# Side-chain swaps in an antibody Fv against a carboxymuconolactone decarboxylase-like protein

A largely helical surface that mixes methionine and aromatic side chains with lysine, arginine and aspartate poses a chemical problem: a binder must cover the nonpolar groups while accommodating the charges beside them. The site studied here belonged to a carboxymuconolactone decarboxylase-like domain-containing protein from Pseudomonadota. All structures and binding effects were computed rather than measured.

Target: MSNAYAIKDLPFLTIETTAGKARSLLESAKRQMGFVPKMYGAMANEPALCEAYASGYAAFRQECRFTPLEQEVIFLAVSHWNGCNYCMAAHSFVADKMSKVPPDVTEAIRDGRPIPDGKLQALAEFTRVMLEKRGRPDETDARAFFAAGYDEKNILGIILAISVKTISNYTNHVFHTPVDEVFQDRVWPSAA

Starting Fv: VH: QVQLVQSGAEVKKPGSSVKVSCKASGYDSTVNIIHWVRQAPGQGLEWMGIIFRWFYITYYNQRFKGRVTITADESTSTAYMELSSLRSEDTAVYYCARQENMFSPPEYWGQGTLVTVSS VL: DIVMTQTPLSLSVTPGQPASISCRSSQSLVDKDGEIRLHWYLQKPGQSPQLLIYKFSNRASGVPDRFSGSGSGTDFTLKISRVEAEDVGVYYCMQTDDVELTFGQGTKLEIK

Predicted complex (target, then binder):
């Protein structure tokens, strides 16, 4: 049974169908990526949202002292918690093709199983606790995270990651964003 | 179609740094996925690192112990590789190579930049 | 770490005769998607490397059909059915895990 969409009239914008700031944002995405992801077409209906996503995403990747592997673990954990099919596919692709995340780690996250690496498990678990408790972890919740070698500044980095992925996860939910062709081999849940 | 034009040859002293540029031109001049590879005189090809622009991800060959920095500037369609703390064994021709997508190997290579490290 | 071993390291061939170059990897090159990411490059004297064969057996655009690639798992072969003067240079096999590139040592092909 398909659900009625909360957003009925806003399209997936393209460079050809936009003007002004929205068009500039999509043109920038195409220059950087070689194509305009469907998610950006949705976000650009509100240029402030698209710009906030792009800048926060870049800042998280470049400045928050996580390795590319750890960044994907965080993004996959947030997207799994929020149930975002688009971001699970996209970040599974990045994890496998760019960030060198071991396949057993990616699959554990996709299946909701414990990660077979103690440090990465502590990272993913703390991320999920932040989401579950709406930013109110207690001393016990943080114990394994700090013991794994993360610090208090890393908590702030996770807040940024959660914020960034909430923008993309929620946008994809309200638009029912189709998964771009490049991510099709990593659709989630996996086909049987 | 796509051409990668690198900066000219450089002569450097030990302990200094070098920054080699790689400008893309032609049909699609984006610098989305760029590798850097070097070749010492009379030797084979050695991978140095990669930048994936659209996810802001870089990886470096650990043999360089943090001496390599790879960046890109979309406004000028130019990628850069900076190698610091130069040693005489860093004398080599440095190539940039562009990978068109995640499913194919690097196809377009720059002409190479000779970096000579000597006193 | 993966090691790519080429044999022979040097090859002298009479024009018109065939040539064969082997590349062996220390571990299987089949990825989780079933793709074999083994590629061949030619570096002609004074030039940059150029792609010859991708995904072990597919000729790159503009590469003559006298070049062919074959192999499976860990053992791969580049064949030239009739060597021509323009084929001189150093041949490299290369594998990738989508991030890192690992080259063989190279095989220098010369004309007798």
């Amino acid at each position: 049974m398909s659900n009625a969409y909360a957003i009925k009239d806003l399209p997936f914008l393209t460079i050809e169908t936009t003007a002004g700031k929205a068009r500039s944002l999509l043109e920038s995405a195409k220059r950087q990526m070689g194509f305009v992801p469907k998610m950006y077409g949705a976000m650009a209906n509100e240029p402030a949202l698209c710009e906030a996503y792009a800048s926060g995403y870049a800042a998280f990747r470049q400045e928050c002292r996580f390795t590319p592997l750890e960044q994907e673990v965080i993004f996959l954990a947030v997207s799994h918690w929020n149930g975002c099919n688009y971001c699970m596919a996209a970040h599974s692709f990045v994890a496998d093709k760019m960030s060198k995340v071991p396949p057993d780690v990616t699959e554990a996250i996709r299946d909701g199983r414990p990660i077979p690496d103690g440090k990465l498990q502590a990272l993913a678990e703390f991320t999920r606790v932040m989401l579950e408790k709406r930013g109110r972890p207690d001393e016990t919740d943080a114990r394994a995270f700090f013991a794994a070698g993360y610090d208090e500044k890393n908590i702030l980095g996770i807040i940024l990651a959660i914020s960034v992925k909430t923008i993309s996860n929620y946008t994809n939910h309200v638009f029912h964003t189709p998964v771009d062709e490049v991510f099709q081999d990593r659709v989630w849940p996996s086909a049987a | 179609q796509v051409q990668l034009v690198q900066s000219g040859a450089e002569v450097k002293k030990p302990g200094s740094s070098v920054k080699v540029s790689c400008k893309a031109s032609g049909y699609d001049s984006t610098v989305n996925i760029i590798h850097w590879v070097r070749q010492a005189p009379g030797q084979g090809l050695e991978w140095m690192g990669i930048i994936f622009r659209w996810f802001y991800i870089t990886y470096y060959n650990q043999r360089f112990k943090g001496r390599v920095t790879i960046t890109a500037d979309e406004s000028t369609s130019t990628a850069y590789m900076e190698l610091s703390s130069l040693r005489s064994e860093d004398t080599a021709v440095y190539y940039c190579a562009r990978q068109e997508n995640m499913f194919s190997p690097p196809e377009y290579w720059g002409q190479g930049t000779l970096v000579t490290v000597s006193s | 770490d993966i090691v790519m071993t080429q044999t022979p390291l040097s090859l002298s061939v009479t024009p018109g005769q065939p040539a064969s170059i082997s590349c062996r990897s220390s571990q299987s090159l089949v990825d989780k998607d079933g793709e074999i990411r083994l590629h061949w490059y030619l570096q002609k004297p004074g030039q940059s490397p150029q792609l010859l064969i991708y995904k072990f057996s597919n000729r790159a655009s503009g590469v003559p059909d006298r070049f062919s690639g074959s192999g499976s798992g860990t053992d791969f072969t580049l064949k030239i059915s009739r060597v021509e003067a323009e084929d001189v240079g150093v041949y490299y096999c290369m594998q990738t895990d989508d991030v890192e590139l690992t080259f063989g040592q190279g095989t220098k092909l010369e004309i007798k």

Heavy- and light-chain residues carry the prefixes H: and L:, target residues carry none, and numbering is sequential along each chain. Each candidate was made from, and compared with, the incumbent, the best design up to that point.

## Candidate 1

With H:F52Y and H:W54F in CDR-H2, binding was expected to increase relative to the starting design. H:Y52 still rested against M98. The smaller H:F54 met Q32 instead of M33 and M98, while H:F55 picked up M33 and H:Y56 lost its hydrogen bond to Q32. The rings may have fitted better as a group. Both swaps were carried forward.

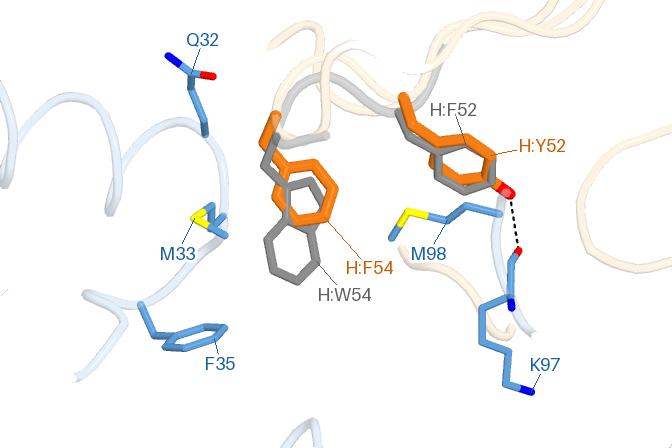
H:W54F and H:F52Y near Q32, M33 and M98, with old side chains gray, new ones orange and target residues blue. Here and below, any dashes link polar atoms that lie close in one sampled model; the discussion ignores those that don't recur across predictions.

## Candidate 2

H:V31L with H:F54W was predicted to reduce affinity compared with the incumbent. Neither H:V31 nor H:L31, in CDR-H1, made steady target contact. The restored tryptophan reached Q32, M33, F35 and F183, and H:Y56 and H:E74 gained hydrogen bonds to Q32, although H:F55 left M33 and H:I57 left M98. These mixed changes did not clearly explain the decline, and the swaps were dropped.

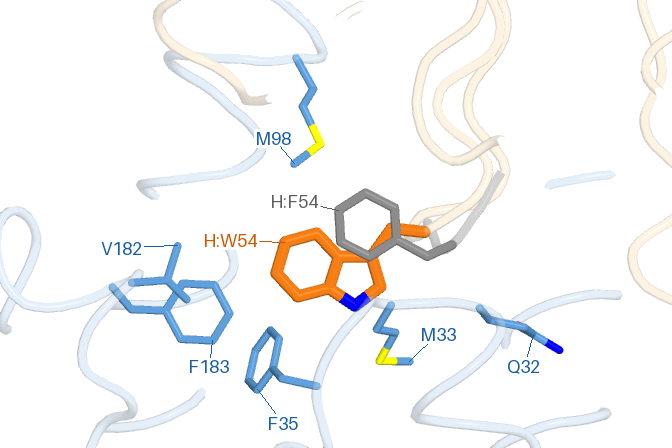
H:F54W with Q32, M33, F35 and F183.

## Candidate 3

With H:T58W and L:D33L, the modelled binder gripped the target less well, so the incumbent stayed. H:W58, like the threonine, only grazed the surface. In CDR-L1, leucine gave up the aspartate's salt bridges to K97 and R186 for a faint touch on E181 and V182, plausibly a poor exchange.

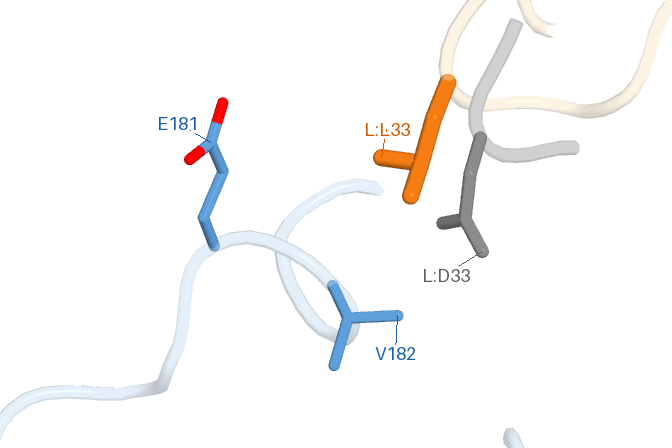
L:D33L near E181 and V182, with the old binder laid onto the new pose.

## Candidate 4

After H:T30D and H:Y52W, the binder showed a large loss in predicted affinity, and neither swap was kept. H:D30 remained at the fringe of R31, and H:W52 still lay against M98, but H:I57 lost contact with R61. The bulkier indole may have disturbed CDR-H2, though the contacts changed little for so large an effect.

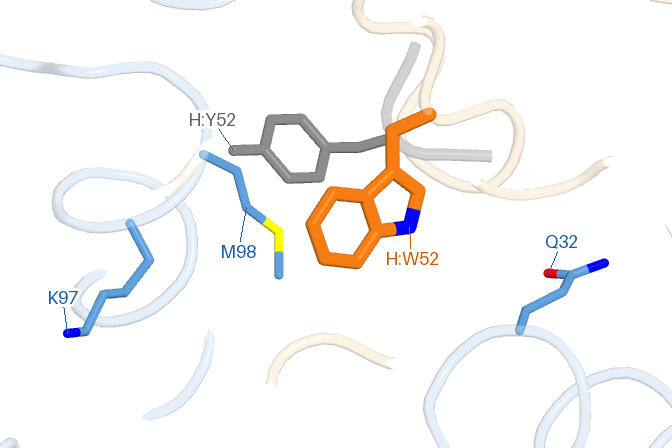
H:Y52W with Q32, K97 and M98.

## Candidate 5

Once H:T30E, H:N32R and L:K32S were introduced, binding was expected to increase. In CDR-H1, H:E30 formed a salt bridge with R31, which threonine had only brushed, and a hydrogen bond to Q32. H:R32 kept contact with Q32 and added R31 despite their like charges. L:S32 traded lysine's contact with D96 for a hydrogen bond to D185.

The new polar pairings may have outweighed the loss of the L:D33 salt bridges, but no single swap could be credited. All three entered the incumbent.

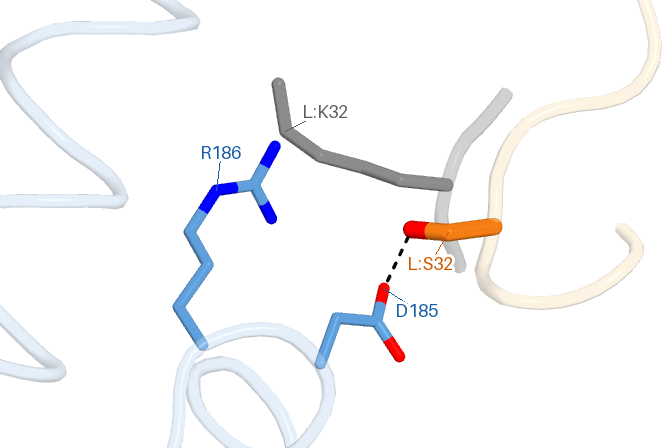
L:K32S near D185 and R186, with the old binder laid onto the new pose.

## Candidate 6

H:R32L with L:S32R was predicted to reduce affinity sharply. H:L32 lost R31 and scarcely reached Q32, and H:E30 lost its hydrogen bond to Q32. L:R32 replaced the D185 hydrogen bond with a salt bridge to D96 but pressed against R186, where repulsion could have offset that gain. The incumbent stood.

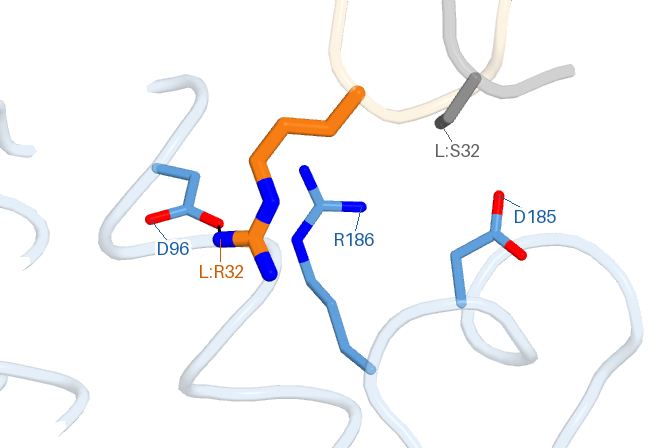
L:S32R with D96, D185 and R186.

## Candidate 7

With H:E30D, H:R32P and H:P106I, the modelled grip was about the same, and the incumbent was retained. The shorter H:D30 preserved the salt bridge to R31, though not the hydrogen bond to Q32. H:P32 touched R31 without bringing a like charge, and H:I106, like the proline it replaced, had no steady contact. Keeping the acid paired with R31 may have sufficed.

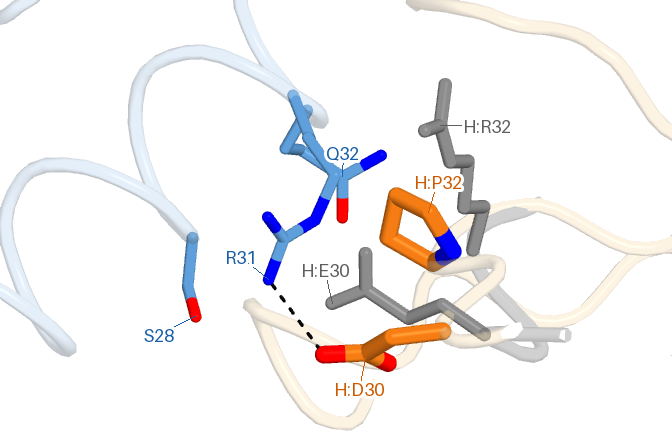
H:E30D and H:R32P with S28, R31 and Q32.

## Candidate 8

After H:N101Q, L:S32Y and L:D98Q, predicted affinity fell steeply, and the swaps were discarded. In the incumbent, H:N101 lay against Q32, L:S32 hydrogen-bonded to D185 and L:D98 paired with K100. The candidate could not be placed reliably on the target, so crowding by the larger side chains remained a conjecture.

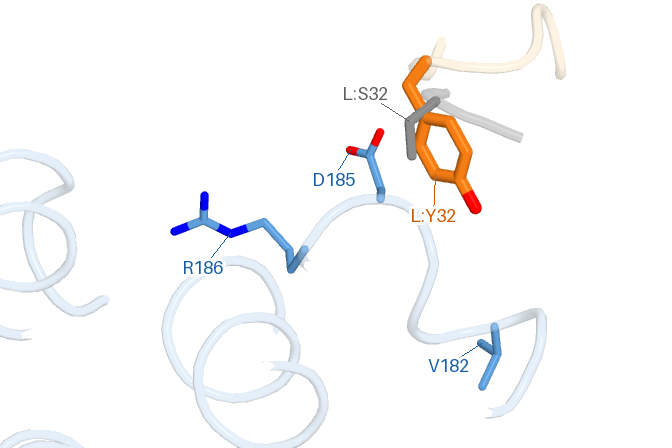
L:S32Y with V182, D185 and R186.

## Candidate 9

Once H:M102I and L:D98E were made, binding was expected to increase. In CDR-H3, isoleucine kept methionine's backbone hydrogen bond with Q32 and its packing against M33, F93 and M98. In CDR-L3, L:E98 drew back from K100, and L:E100 took over the salt bridge. A less flexible, branched side chain may have suited the nonpolar patch, although the swaps were not tested separately. Both were carried forward.

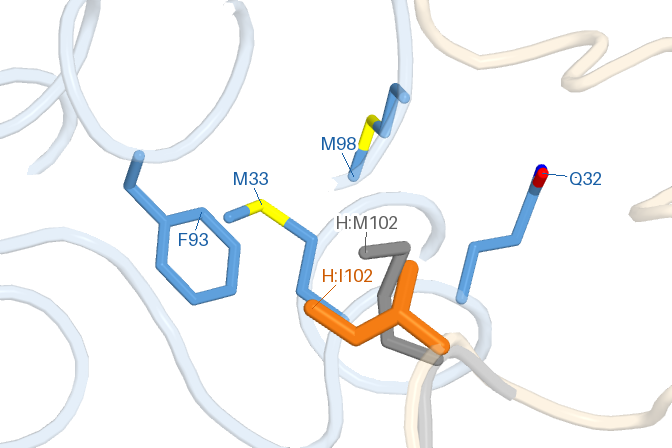
H:M102I with Q32, M33, F93 and M98.

## Candidate 10

H:I57E with H:Y59D was predicted to reduce affinity greatly, leaving the incumbent in place. H:I57 had nestled against R61, P68 and M98, and H:Y59 against K100. No dependable binding geometry emerged. Despite the nearby positive charges, carboxylates were apparently poor substitutes for this packing.

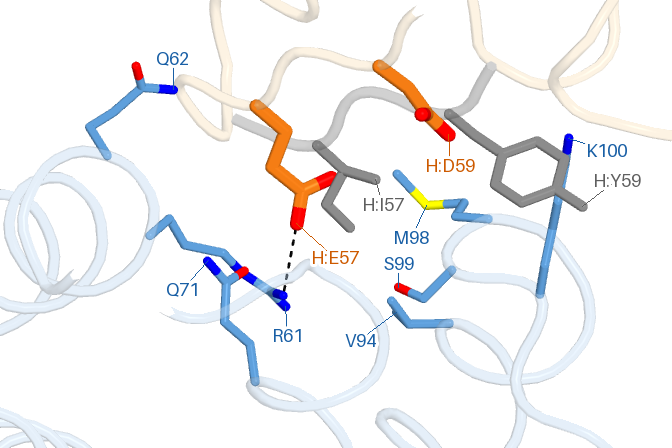
H:I57E and H:Y59D with R61, M98 and K100.

## Candidate 11

With H:F54L and L:S32R, the modelled binder gripped far less well and was set aside. By this stage H:F54 contacted L25, S28, A29, Q32, M33 and Y40. Leucine lost L25, Y40 and the backbone hydrogen bond to Q32. L:R32 again exchanged D185 for D96 and sat near the positive R186, so either site could have contributed.

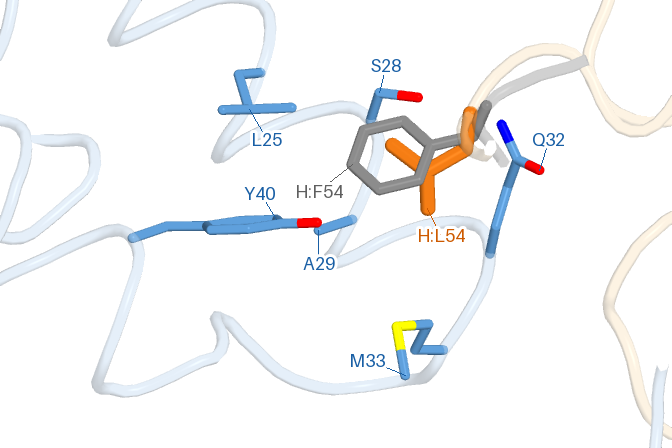
H:F54L with L25, S28, A29, Q32, M33 and Y40.

## Candidate 12

After H:F54Y and H:E100R, the binder showed a large computed loss in affinity, and the incumbent remained. Its position on the target was too uncertain to assign contacts. The added hydroxyl might have fitted poorly near L25 and Y40, or arginine might have been repelled by R31, which H:E100 had lightly touched.

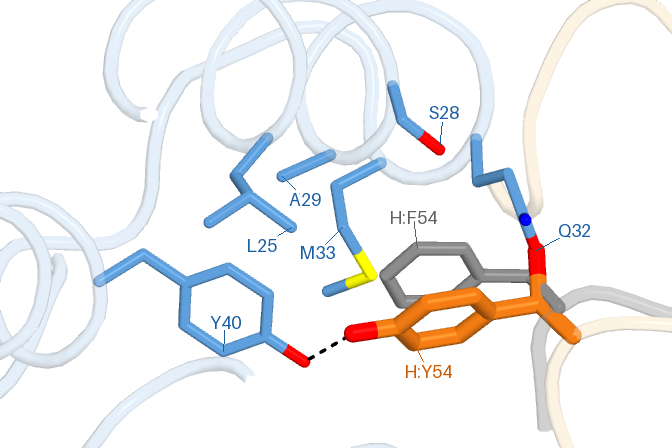
H:F54Y with L25, A29, M33 and Y40.

## Candidate 13

With H:F55A and H:Y56I in place, binding was expected to decrease markedly, and neither was retained. H:F55 had covered M33 and M98, while H:Y56 lay across Y57, A58, R61 and Q62. No reliable complex was obtained, but removing both rings probably cost CDR-H2 much of its packing surface.

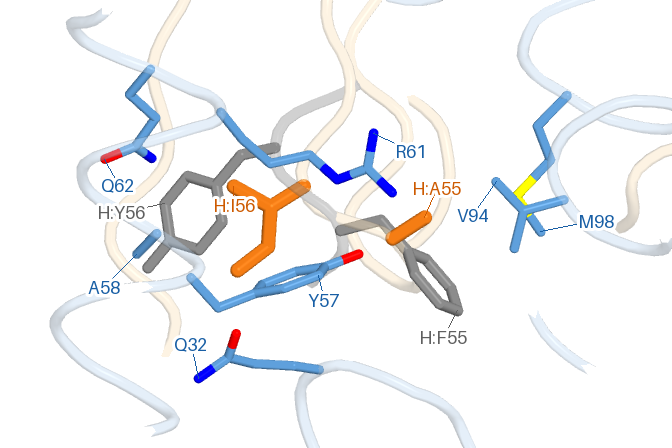
H:Y56I and H:F55A with Y57, A58, R61, Q62 and M98.

## Candidate 14

H:F54L with L:E98D was predicted to reduce affinity, so the incumbent stayed. Leucine lost L25, S28, Y40 and the backbone hydrogen bond, while L:D98 reclaimed the K100 salt bridge from L:E100. Leucine again seemed to underfill the phenylalanine site. The milder decline than in candidate 11 suggested that L:S32R had carried a cost of its own.

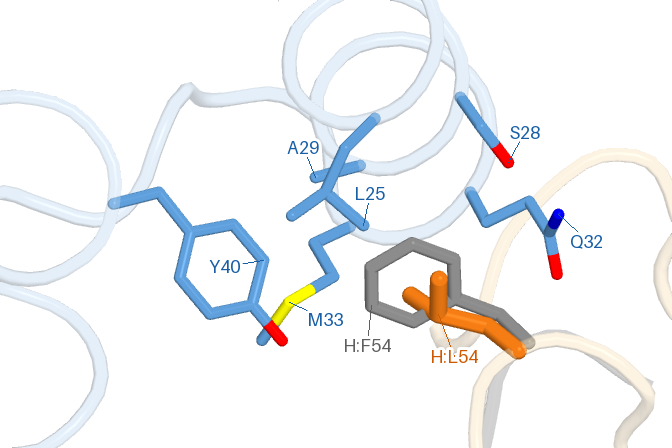
H:F54L beside L25, S28, Q32 and Y40.

## Candidate 15

With H:E30R and H:E100Q, the predicted grip was much weaker, and both swaps were dropped. H:E30 had paired with R31 and hydrogen-bonded to S28 and Q32, whereas H:E100 was peripheral. Charge reversal opposite R31 was a likely cause, though there was no trustworthy structure to confirm it.

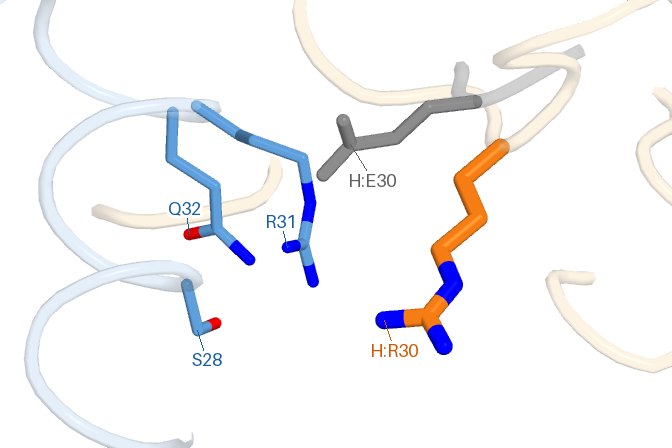
H:E30R with S28, R31 and Q32.

## Candidate 16

After H:Y59F and L:S32R, computed affinity fell far below that of the incumbent, which was kept. H:F59 only skimmed S99 and K100, where tyrosine had rested against K100. L:R32 hydrogen-bonded to the D185 backbone but again met R186. Looser packing and repulsion may have outweighed the salt bridges that L:D33 regained with K97 and R186.

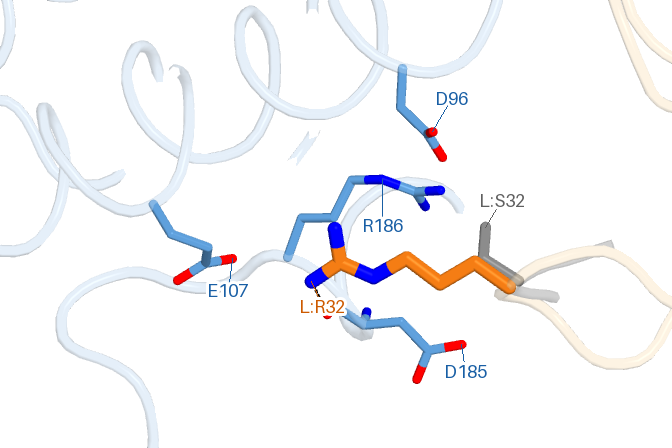
L:S32R near D96, D185 and R186, with the old binder laid onto the new pose.

## Candidate 17

Once H:F54V and H:Y56Q were introduced, binding was expected to decrease greatly, and the incumbent stood. No binding mode could be assigned with confidence. Valine was presumably too short to fill the space by L25 and Y40, and glutamine lacked the flat ring that had lain against Y57 and R61.

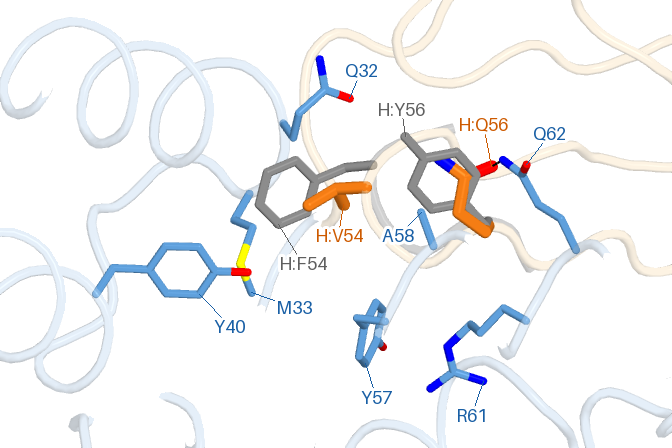
H:F54V and H:Y56Q with M33, Y40, Y57 and R61.

## The final design and the target's preferences

Candidate 9 was the best overall, with predicted binding far better than that of the starting Fv. It carried H:T30E, H:N32R, H:F52Y, H:W54F, H:M102I, L:K32S and L:D98E.

Final Fv: VH: QVQLVQSGAEVKKPGSSVKVSCKASGYDSEVRIIHWVRQAPGQGLEWMGIIYRFFYITYYNQRFKGRVTITADESTSTAYMELSSLRSEDTAVYYCARQENIFSPPEYWGQGTLVTVSS VL: DIVMTQTPLSLSVTPGQPASISCRSSQSLVDSDGEIRLHWYLQKPGQSPQLLIYKFSNRASGVPDRFSGSGSGTDFTLKISRVEAEDVGVYYCMQTDEVELTFGQGTKLEIK

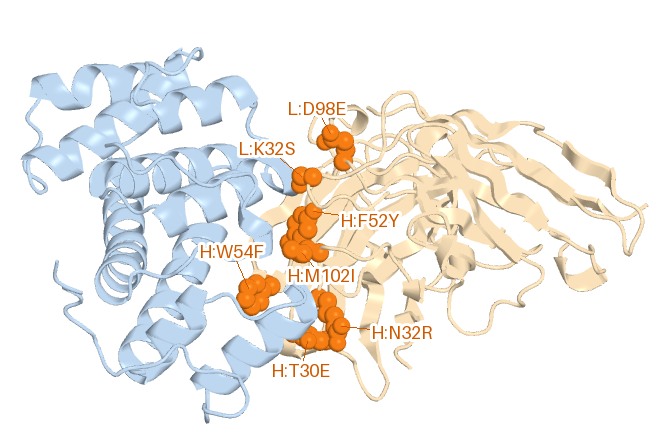
The final complex, with the target pale blue, the binder pale orange and side chains that differ from the start as orange spheres.

Because swaps always came in groups, preferences at single positions remained inferences. The predictions favored a largely aromatic and nonpolar core: H:F54 among L25, M33 and Y40, H:Y56 against Y57 and R61, and H:Y52, H:F55, H:I57 and H:I102 around M98. At the rim they favored an acid such as H:E30 facing R31, the small polar L:S32 beside D185, and H:Y59 with a CDR-L3 acid at K100.

The predictions argued against larger, smaller or more polar replacements for H:F54, tryptophan in place of H:Y52, and loss of the H:F55 and H:Y56 rings. They also disfavored acids in place of H:I57 and H:Y59, reversal of the H:E30 charge, and arginine in place of L:S32 beside R186, even when it offered a new salt bridge.